Designing a minibinder against a DUF934 domain

The site on this DUF934 domain-containing protein from Rhodocyclales posed a problem of mixed chemistry. Aromatic and aliphatic side chains lay among arginines, aspartates and serines, so a binder had to cover greasy surface while leaving polar groups with either a partner or access to water. The effects described here were all calculated from the interfaces of predicted structures, and none was measured.

Target sequence: MAPLIDQHGLVRSDPWRCIGSAEELDEACKADNQHLILSVSLWQAYGQRLRERDHSVGVWLGPEDEPEQLAPVLASLPIIAVQFTTFTDGRGYSLGRILRERMGYAGEMRAVGDILRDQIYLLHKCGFSSFALRADQSPEEAVAALKDFSWSPLVGRQTGN

Starting binder sequence: QKIPLTEREYRIIRNLIIVAKGFKDIDPNYEQDKIDKATAQFLKEKFGYTDEEIEELKKEILQ

The two are predicted to dock like this:
């Protein structure tokens, strides 16, 4: 089970389910799951209808999805998840920064996929507010990494007063 | 002569290199030089890296 971390530490109860196919959506609806994070294509097809039926609906972006597609609904999205395919693929950092800083997204932004605990600091600096790490990452070490701002080429040089 | 990075220092530098590449690949308005310059300057000043050694490190990490 992948540890989920936010600014308060380890998240024990997460209602959100990522949905990437019509079959997965059907299964989630049959299970009465009210909190759904839809791929961009499923969100375009079903997102508004689900919201009208009292579901909480977020959007899940892969590294090739264009965040500008979300501009018309951005203020109403309770969560945006950004998928990291491998931990050496930095495109998700840029998507997060565009959403948070250029587009002004104020909701929960979640990094998901191949995420290591040592990446949490830079993810947070790019605007991410929750982190679904690889299952092999220690929750305790991940919480500690979130609080470790003591050393960085950028932080040490910019905060020396 | 360059000073070896500890495992923690290596992971931090690696992640800065990954982030800089990701910004360049996605954002046409990204100013690549800020993160890359800061990382390179830090490696030179604190660890004695040369420009050639920095480029080798980037190539190794990003491949």
């Amino acid at each position: 089970m992948a540890p989920l971390i936010d600014q308060h530490g380890l998240v024990r109860s997460d209602p959100w389910r990522c949905i990437g196919s019509a079959e997965e959506l059907d299964e989630a609806c049959k299970a009465d799951n009210q909190h759904l994070i839809l791929s961009v294509s499923l969100w375009q097809a079903y997102g508004q209808r689900l919201r009208e039926r009292d579901h909480s609906v977020g959007v899940w972006l892969g590294p090739e999805d264009e965040p500008e597609q979300l501009a018309p609904v951005l203020a109403s999205l309770p969560i945006i998840a950004v998928q990291f395919t491998t931990f050496t693929d930095g495109r998700g950092y840029s998507l997060g920064r565009i959403l948070r800083e250029r587009m002004g997204y104020a909701g929960e932004m979640r990094a998901v996929g191949d995420i290591l605990r040592d990446q949490i600091y830079l993810l947070h600096k790019c605007g991410f507010s929750s982190f679904a790490l690889r299952a092999d990452q220690s929750p305790e070490e991940a919480v500690a990494a979130l609080k470790d701002f003591s050393w960085s080429p950028l932080v040490g040089r910019q905060t020396g007063n | 002569q360059k000073i070896p990075l500890t495992e923690r220092e290596y992971r931090i530098i690696r992640n800065l290199i990954i982030v800089a590449k990701g910004f360049k690949d996605i954002d046409p308005n990204y100013e690549q030089d800020k993160i890359d310059k800061a990382t390179a300057q830090f490696l030179k000043e604190k660890f004695g890296y040369t420009d050639e050694e920095i480029e080798e490190l980037k190539k190794e990490i990003l491949q």

The binder had 63 residues in three helices. Its first helix made most of the contacts, running from the target's Asp148 and Trp151, past Asp118 and Leu122, to the target helix bearing Tyr93, Ser94 and Arg97. Each trial made replacements in the baseline, the best design up to that point.

Trial 1 made R11L and F23H in the first helix. Binder Arg11 had formed a salt bridge with target Asp118 but sat near the like charge of target Arg117, and binder Phe23 had packed on the target's Tyr93, Ser94, Arg97 and Cys126. The variant showed better predicted binding and became the baseline. Leu11 still lay against Asp118, His23 hydrogen-bonded to Ser94 while packing on it and Arg97, and binder Ile26 gained contact with target Leu95. Relief of charge repulsion and a partner for the serine hydroxyl were both plausible reasons, and the trial could not separate them.

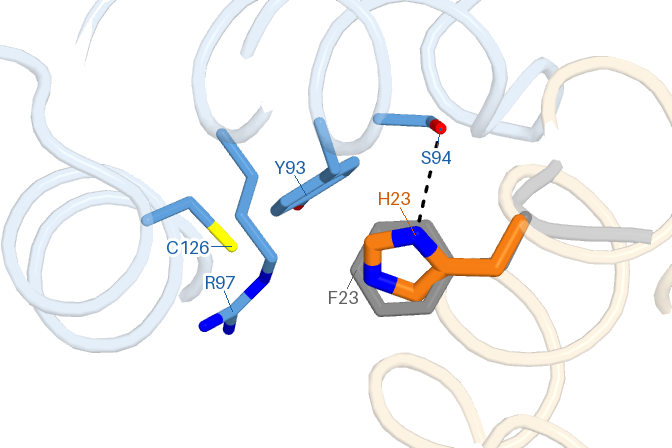
F23H beside target Tyr93, Ser94, Arg97 and Cys126, with the old side chain gray, the new one orange and target residues blue. Here and below, any dashes link polar atoms that lie close in one sampled model; a bond that most other predictions lack is treated as absent in the text.

Trial 2 made T6S, D36N and E53D, in a loop, the second helix and the third helix respectively. None of the old residues had touched the target consistently. The set was predicted to be roughly affinity-neutral and was not kept. The new residues made no steady contact either, as suited conservative changes outside the interface.

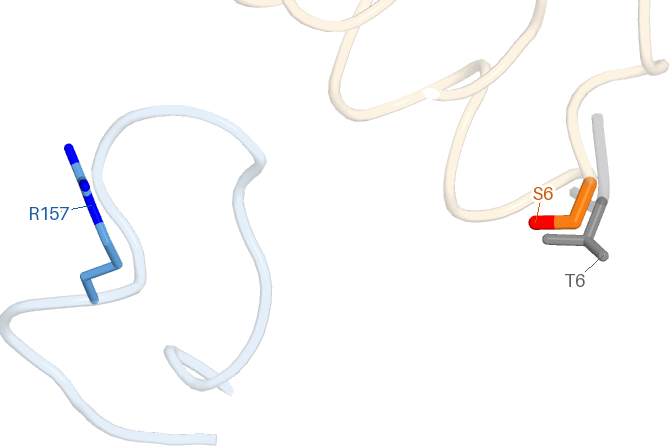
T6S with target Arg157.

Trial 3 combined T6S with I12E and I54V. In the baseline, binder Ile12 only grazed target Phe149 and Ser152, while Thr6 and Ile54 had no steady partner. Against that baseline, the variant won on predicted binding, and all three replacements were carried forward. Glu12 packed along the target's Trp151, Ser152 and Pro153, although binder Tyr30 lost contact with target Arg97. Glutamate can lay its methylenes against rings while keeping its charge in water. As the only replaced residue touching the target, it was the likeliest contributor, though it was never tested alone.

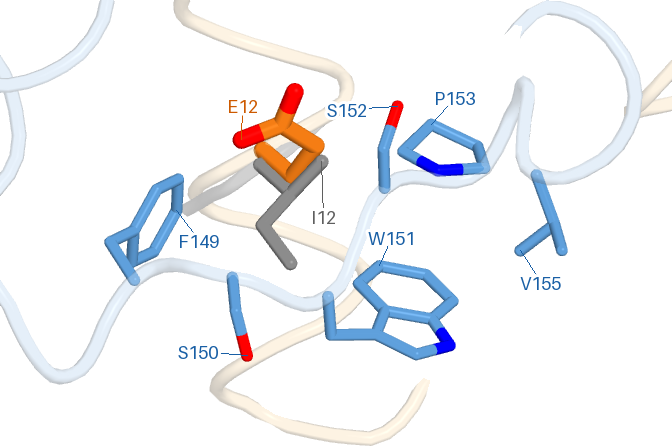
I12E with target Phe149, Trp151, Ser152 and Pro153.

Trial 4 made G22A, N29F and L62V. All three old residues had made only faint contact with the target: Gly22 with Gly90, Arg91 and Ser94, Asn29 with Arg102, and Leu62 with Thr88. These replacements worsened predicted binding sharply, and no reliable arrangement of the complex emerged. A glycine facing another helix may permit an approach that even a methyl group obstructs, but either of the other changes could have been responsible.

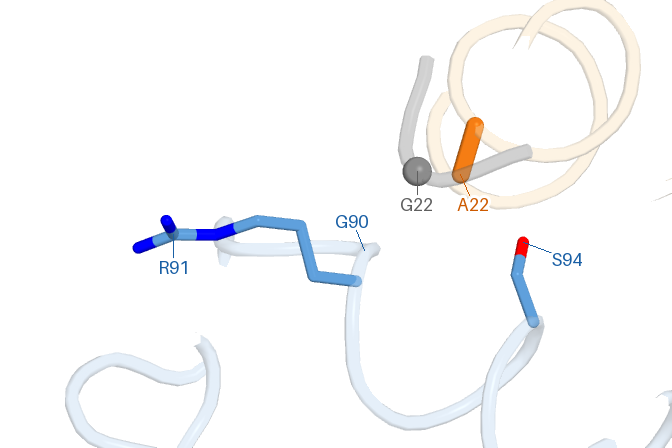
G22A with target Gly90, Arg91 and Ser94.

Trial 5 made N29D and D36N. Binder Asn29 had brushed target Arg102, and Asp36 had no regular contact. The prediction suggested little or no effect on affinity, so the baseline stood. Neither new residue engaged the target steadily, though binder Tyr30 regained target Arg97. Placing an acid near an arginine had not been enough to produce a salt bridge.

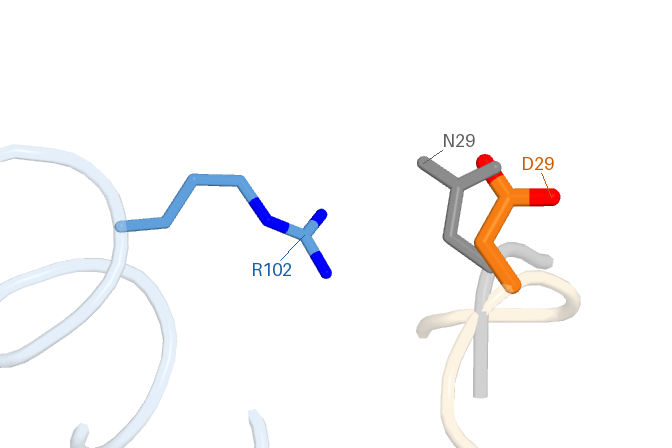
N29D with target Arg102.

Trial 6 made V19F and I26L. Binder Val19 had rested on target Tyr93 and Leu122, and binder Ile26 on target Arg91, Ser94 and Leu95. The result was predicted to be a far poorer binder than the baseline. Leu26 kept the same partners, and Phe19 extended its reach to target Ser94, Arg97 and Cys126. Yet the binder's Asn15 lost its hydrogen bond to target Gln119, His23 came off target Arg97, and Asp27 came off target Ile98. The ring may have wedged the helix out of position, gaining contacts at its neighbours' expense.

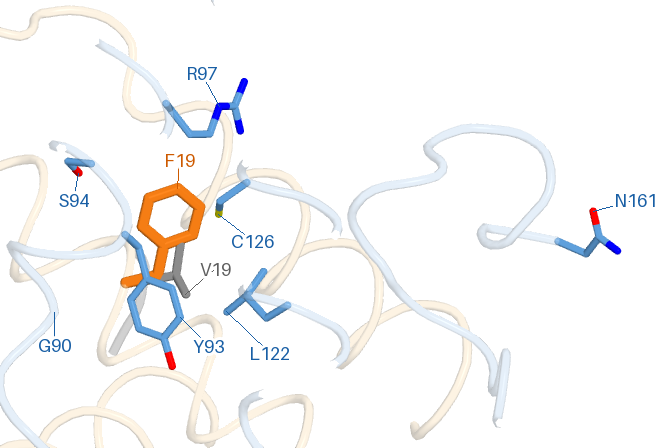
V19F with target Tyr93, Ser94, Arg97, Leu122 and Cys126.

Trial 7 made V19E, A38F and F42Y. Binder Val19 had contacted target Tyr93 and Leu122, while in the second helix Ala38 had packed on target Leu154 and Phe42 on target Pro153. The variant showed much poorer predicted binding, and the binder could not be placed with confidence. Burying a carboxylate on a nonpolar patch is costly, and the larger residues at 38 and 42 may also have crowded the target loop.

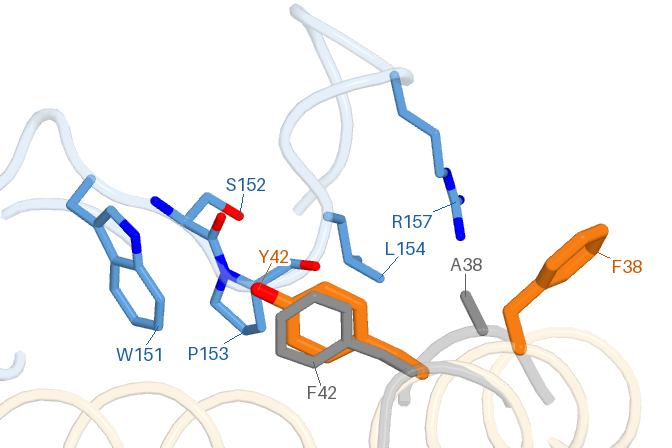
A38F and F42Y, overlaid on the baseline pose, with target Trp151, Pro153 and Leu154.

Trial 8 made E9D, I26P and I35A. Binder Glu9 had no steady contact in the baseline, Ile26 had covered target Arg91, Ser94 and Leu95, and Ile35 had touched target Asn161. The combination was predicted to reduce affinity severely and gave no dependable complex. Proline lacks the amide hydrogen needed for helical hydrogen bonding, so it may have distorted the end of the first helix, while alanine removed bulk from the second.

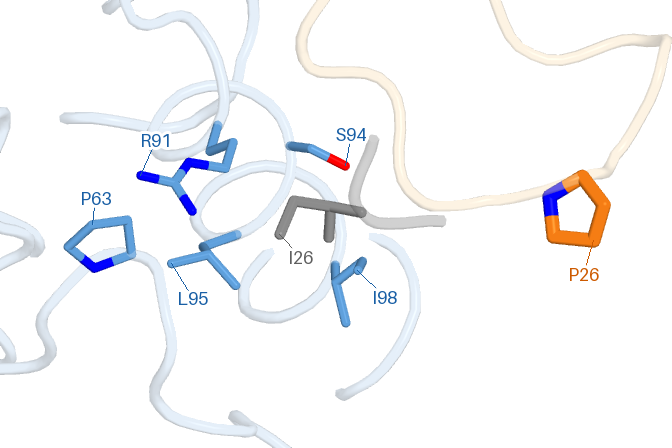
I26P, overlaid on the baseline pose, with target Arg91, Ser94, Leu95 and Ile98.

Trial 9 made E9W, I18N and D27Y. Binder Glu9 had lacked a regular partner, Ile18 had packed on target Thr88, and Asp27 had lain on target Ile98 while forming a salt bridge with target Arg102. Against the baseline, this variant lost heavily on predicted binding, and its position on the target was uncertain. Giving up both a nonpolar contact and a charge pair could explain that, though the role of the tryptophan remained unknown.

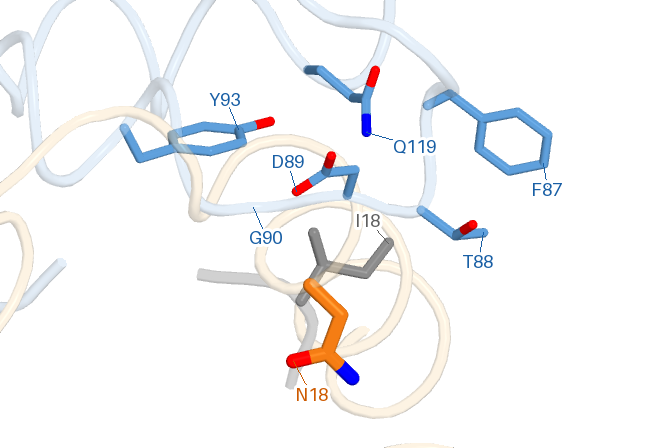
I18N, overlaid on the baseline pose, with target Phe87, Thr88 and Tyr93.

Trial 10 made L11R and H23L. Binder Leu11 had packed on target Asp118, and binder His23 had touched target Arg97 and hydrogen-bonded to target Ser94. The pair worsened predicted binding. Arg11 restored the salt bridge to Asp118, and Leu23 packed on Ser94 and Arg97 but could not make the hydrogen bond. Binder Asp25 also lost target Arg91, and binder Ile26 lost target Leu95. As in trial 1, leucine with histidine did better than arginine with a nonpolar residue, but the two positions had again changed together.

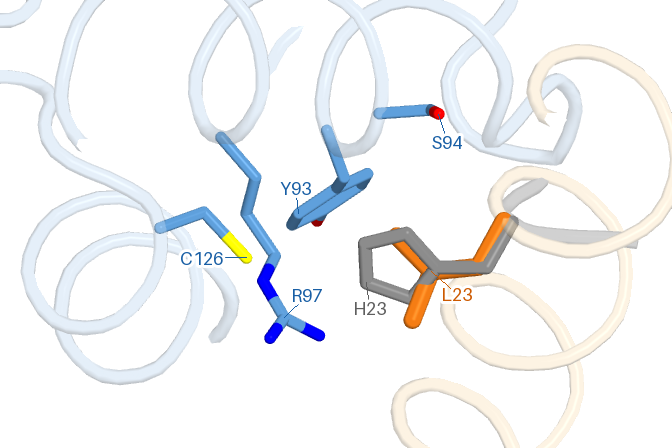
H23L with target Tyr93, Ser94, Arg97 and Cys126.

Trial 11 made R8I and V19M. Binder Arg8 had formed a salt bridge with target Asp148, and binder Val19 had sat against target Tyr93 and Leu122. The prediction pointed to a loss of affinity. Ile8 found no steady partner, and Met19 reached only the residues valine had. Binder Asn15 lost its bond to target Gln119, and binder Ile26 slipped off target Leu95. The missing salt bridge probably mattered, but Asn15 had lost the same bond alongside Phe19, hinting that larger residues at 19 shifted the helix.

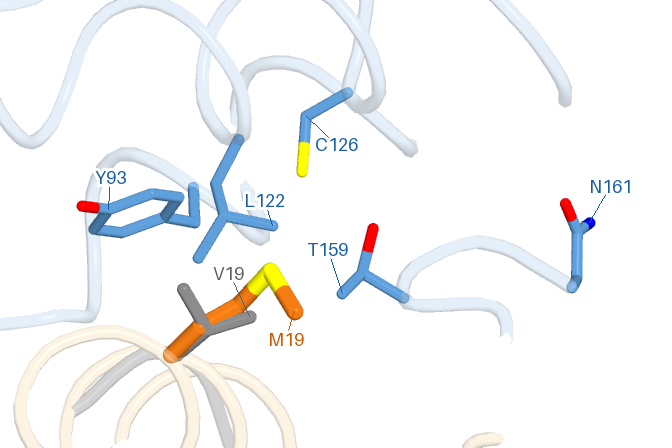
V19M with target Tyr93, Leu122 and Cys126.

Trial 12 made E12F, R14K and Y30W. Binder Glu12 had lain along target Trp151, Ser152 and Pro153, Arg14 had packed on target Phe87 and paired with target Asp118, and Tyr30 had grazed target Arg97. This was predicted to be a poorer binder than the baseline. Phe12 packed on the target's Tyr121, Leu122, Trp151 and Ser152, and Trp30 on its Ser94, Arg97, Ile98 and Arg102. The backbone at binder positions 22 and 23 also gained hydrogen bonds to Ser94. However, Lys14 lost the salt bridge and scarcely reached Phe87, while binder Asn15, Val19 and Asp27 lost target Gln119, Leu122 and Ile98 respectively. The new contacts apparently did not repay these losses, and lysine seemed a poor substitute for arginine's flat guanidinium group.

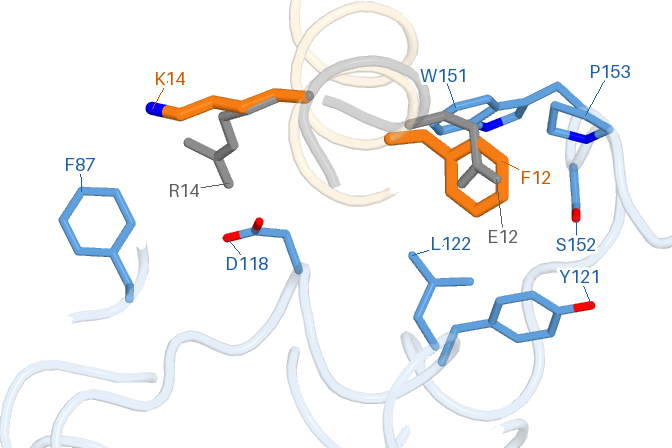
E12F and R14K with target Phe87, Asp118, Tyr121, Leu122 and Trp151.

Trial 13 made L16I, H23R and D27Y. On the target, Leu16 had contacted Leu122, Pro153 and Leu154, His23 had engaged Ser94 and Arg97, and Asp27 had engaged Ile98 and Arg102. The variant showed far poorer predicted binding, without a trustworthy placement. Arg23 would have brought positive charge beside target Arg97 just as Tyr27 removed a nearby negative one, and isoleucine's different branching might have disturbed the packing at 16.

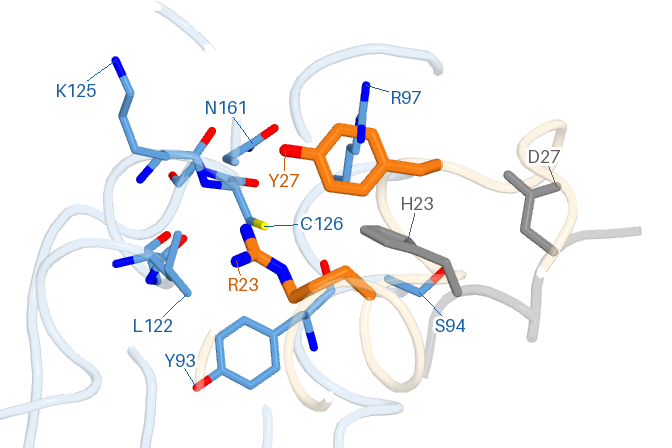
D27Y and H23R, overlaid on the baseline pose, with target Tyr93, Ser94, Arg97 and Cys126.

Trial 14 made G22Q, I26Q and F42L. Binder Gly22 had skimmed target Gly90, Arg91 and Ser94, Ile26 had packed on target Arg91, Ser94 and Leu95, and Phe42 on target Pro153. The set was predicted to reduce affinity greatly, and no convincing complex formed. As in trial 4, a side chain at 22 may have lacked room, though nonpolar packing was probably also sacrificed at 26 and 42.

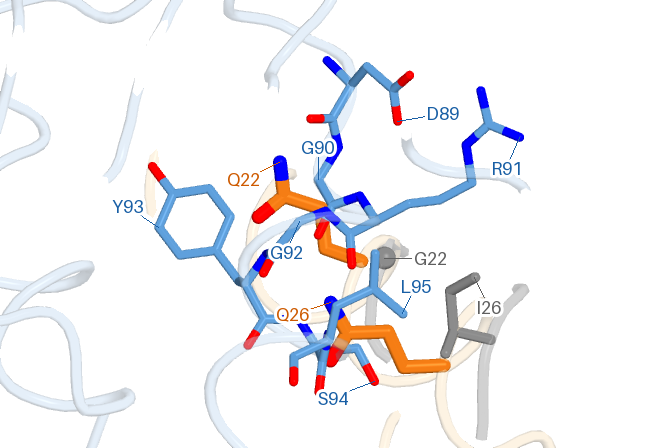
I26Q and G22Q, overlaid on the baseline pose, with target Gly90, Arg91, Ser94 and Leu95.

Trial 15 made R8A, R14M and I61L. Binder Arg8 had paired with target Asp148, Arg14 had engaged target Asp118 and Phe87, and Ile61 had lightly touched target Thr88. Against the baseline, the variant lost by a wide margin on predicted binding and had no well-defined pose. Neither alanine nor methionine could form a salt bridge, which made the removal of the arginines the likeliest cause.

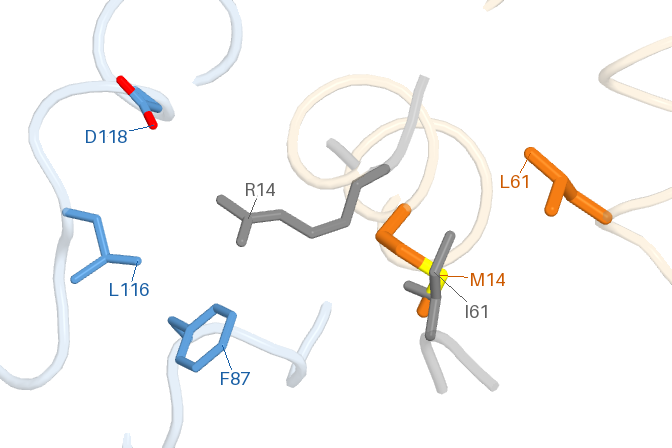
R14M and I61L with target Phe87, Leu116 and Asp118.

Trial 16 made E12K and I61D. Binder Glu12 had packed on target Trp151, Ser152 and Pro153, and binder Ile61 had brushed target Thr88. These replacements worsened predicted binding markedly. Neither new residue held a steady contact. Lysine did not reproduce glutamate's packing, and aspartate may have unsettled the binder's third helix, but the contacts alone did not explain so large a drop.

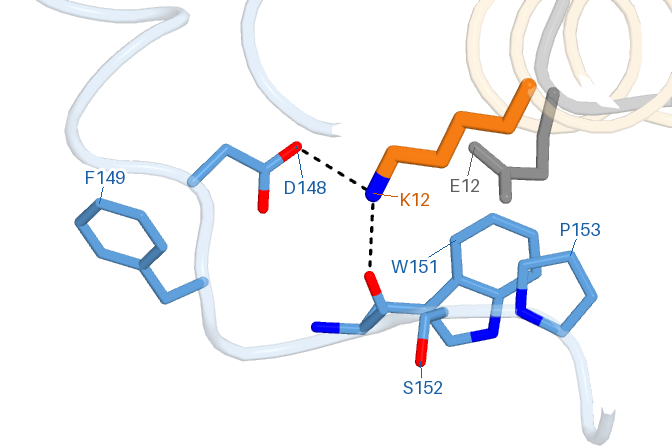
E12K with target Asp148, Trp151, Ser152 and Pro153.

Trial 17 made H23Y, D27S and I35W. On the target, His23 had hydrogen-bonded to Ser94 and packed on Arg97, Asp27 had engaged Ile98 and Arg102, and Ile35 had touched Asn161. The prediction indicated a large loss of affinity. Tyr23 packed on target Tyr93, Ser94 and Arg97, hydrogen-bonding to the arginine instead of the serine, and Ser27 hardly reached Arg102. Trp35 moved onto target Leu122, which binder Val19 no longer touched. The lost salt bridge, the redirected hydrogen bond and competition for Leu122 could each have contributed.

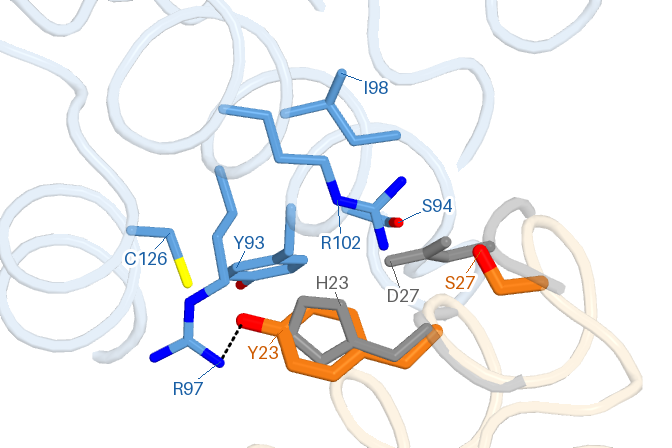
H23Y and D27S with target Tyr93, Ser94, Arg97, Ile98 and Arg102.

The best design overall was therefore that of trial 3, carrying T6S, R11L, I12E, F23H and I54V. It was predicted to bind better than the starting design, with a confidently modelled interface.

Final binder sequence: QKIPLSEREYLEIRNLIIVAKGHKDIDPNYEQDKIDKATAQFLKEKFGYTDEEVEELKKEILQ

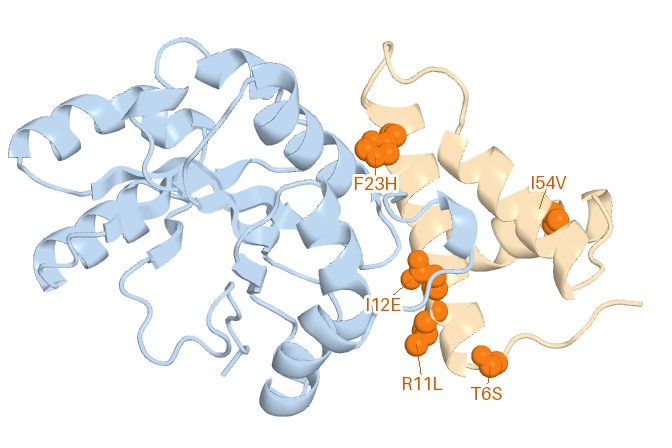
The final complex, with the target pale blue, the binder pale orange and side chains differing from the start as orange spheres.

Because replacements always came in groups, the preferences at single positions remained inferences. The predictions favored a first helix secured by complementary charges, with binder Arg8 on target Asp148, Arg14 on target Asp118 and Phe87, and Asp27, in the following loop, on target Arg102. They favored polar partners for target Asp118 and Gln119, supplied by Asn15, and for target Ser94, supplied by His23, along with leucine at 11 and glutamate at 12 against the target's Trp151 loop. Nonpolar side chains of fitting size completed the interface: Leu16 and Val19 around target Leu122, Ile18 on Thr88, Ile26 by Leu95, and Ala38 and Phe42 on Leu154 and Pro153.

The predictions favored keeping glycine at binder position 22, and avoiding bulk or charge at 19, proline at 26, positive charge at 12 or 23, and the removal of salt bridges at 8, 14 and 27. Conservative changes away from the interface were tolerated, whereas larger aromatic residues that added contacts tended to come with the loss of existing ones and with weaker predicted binding.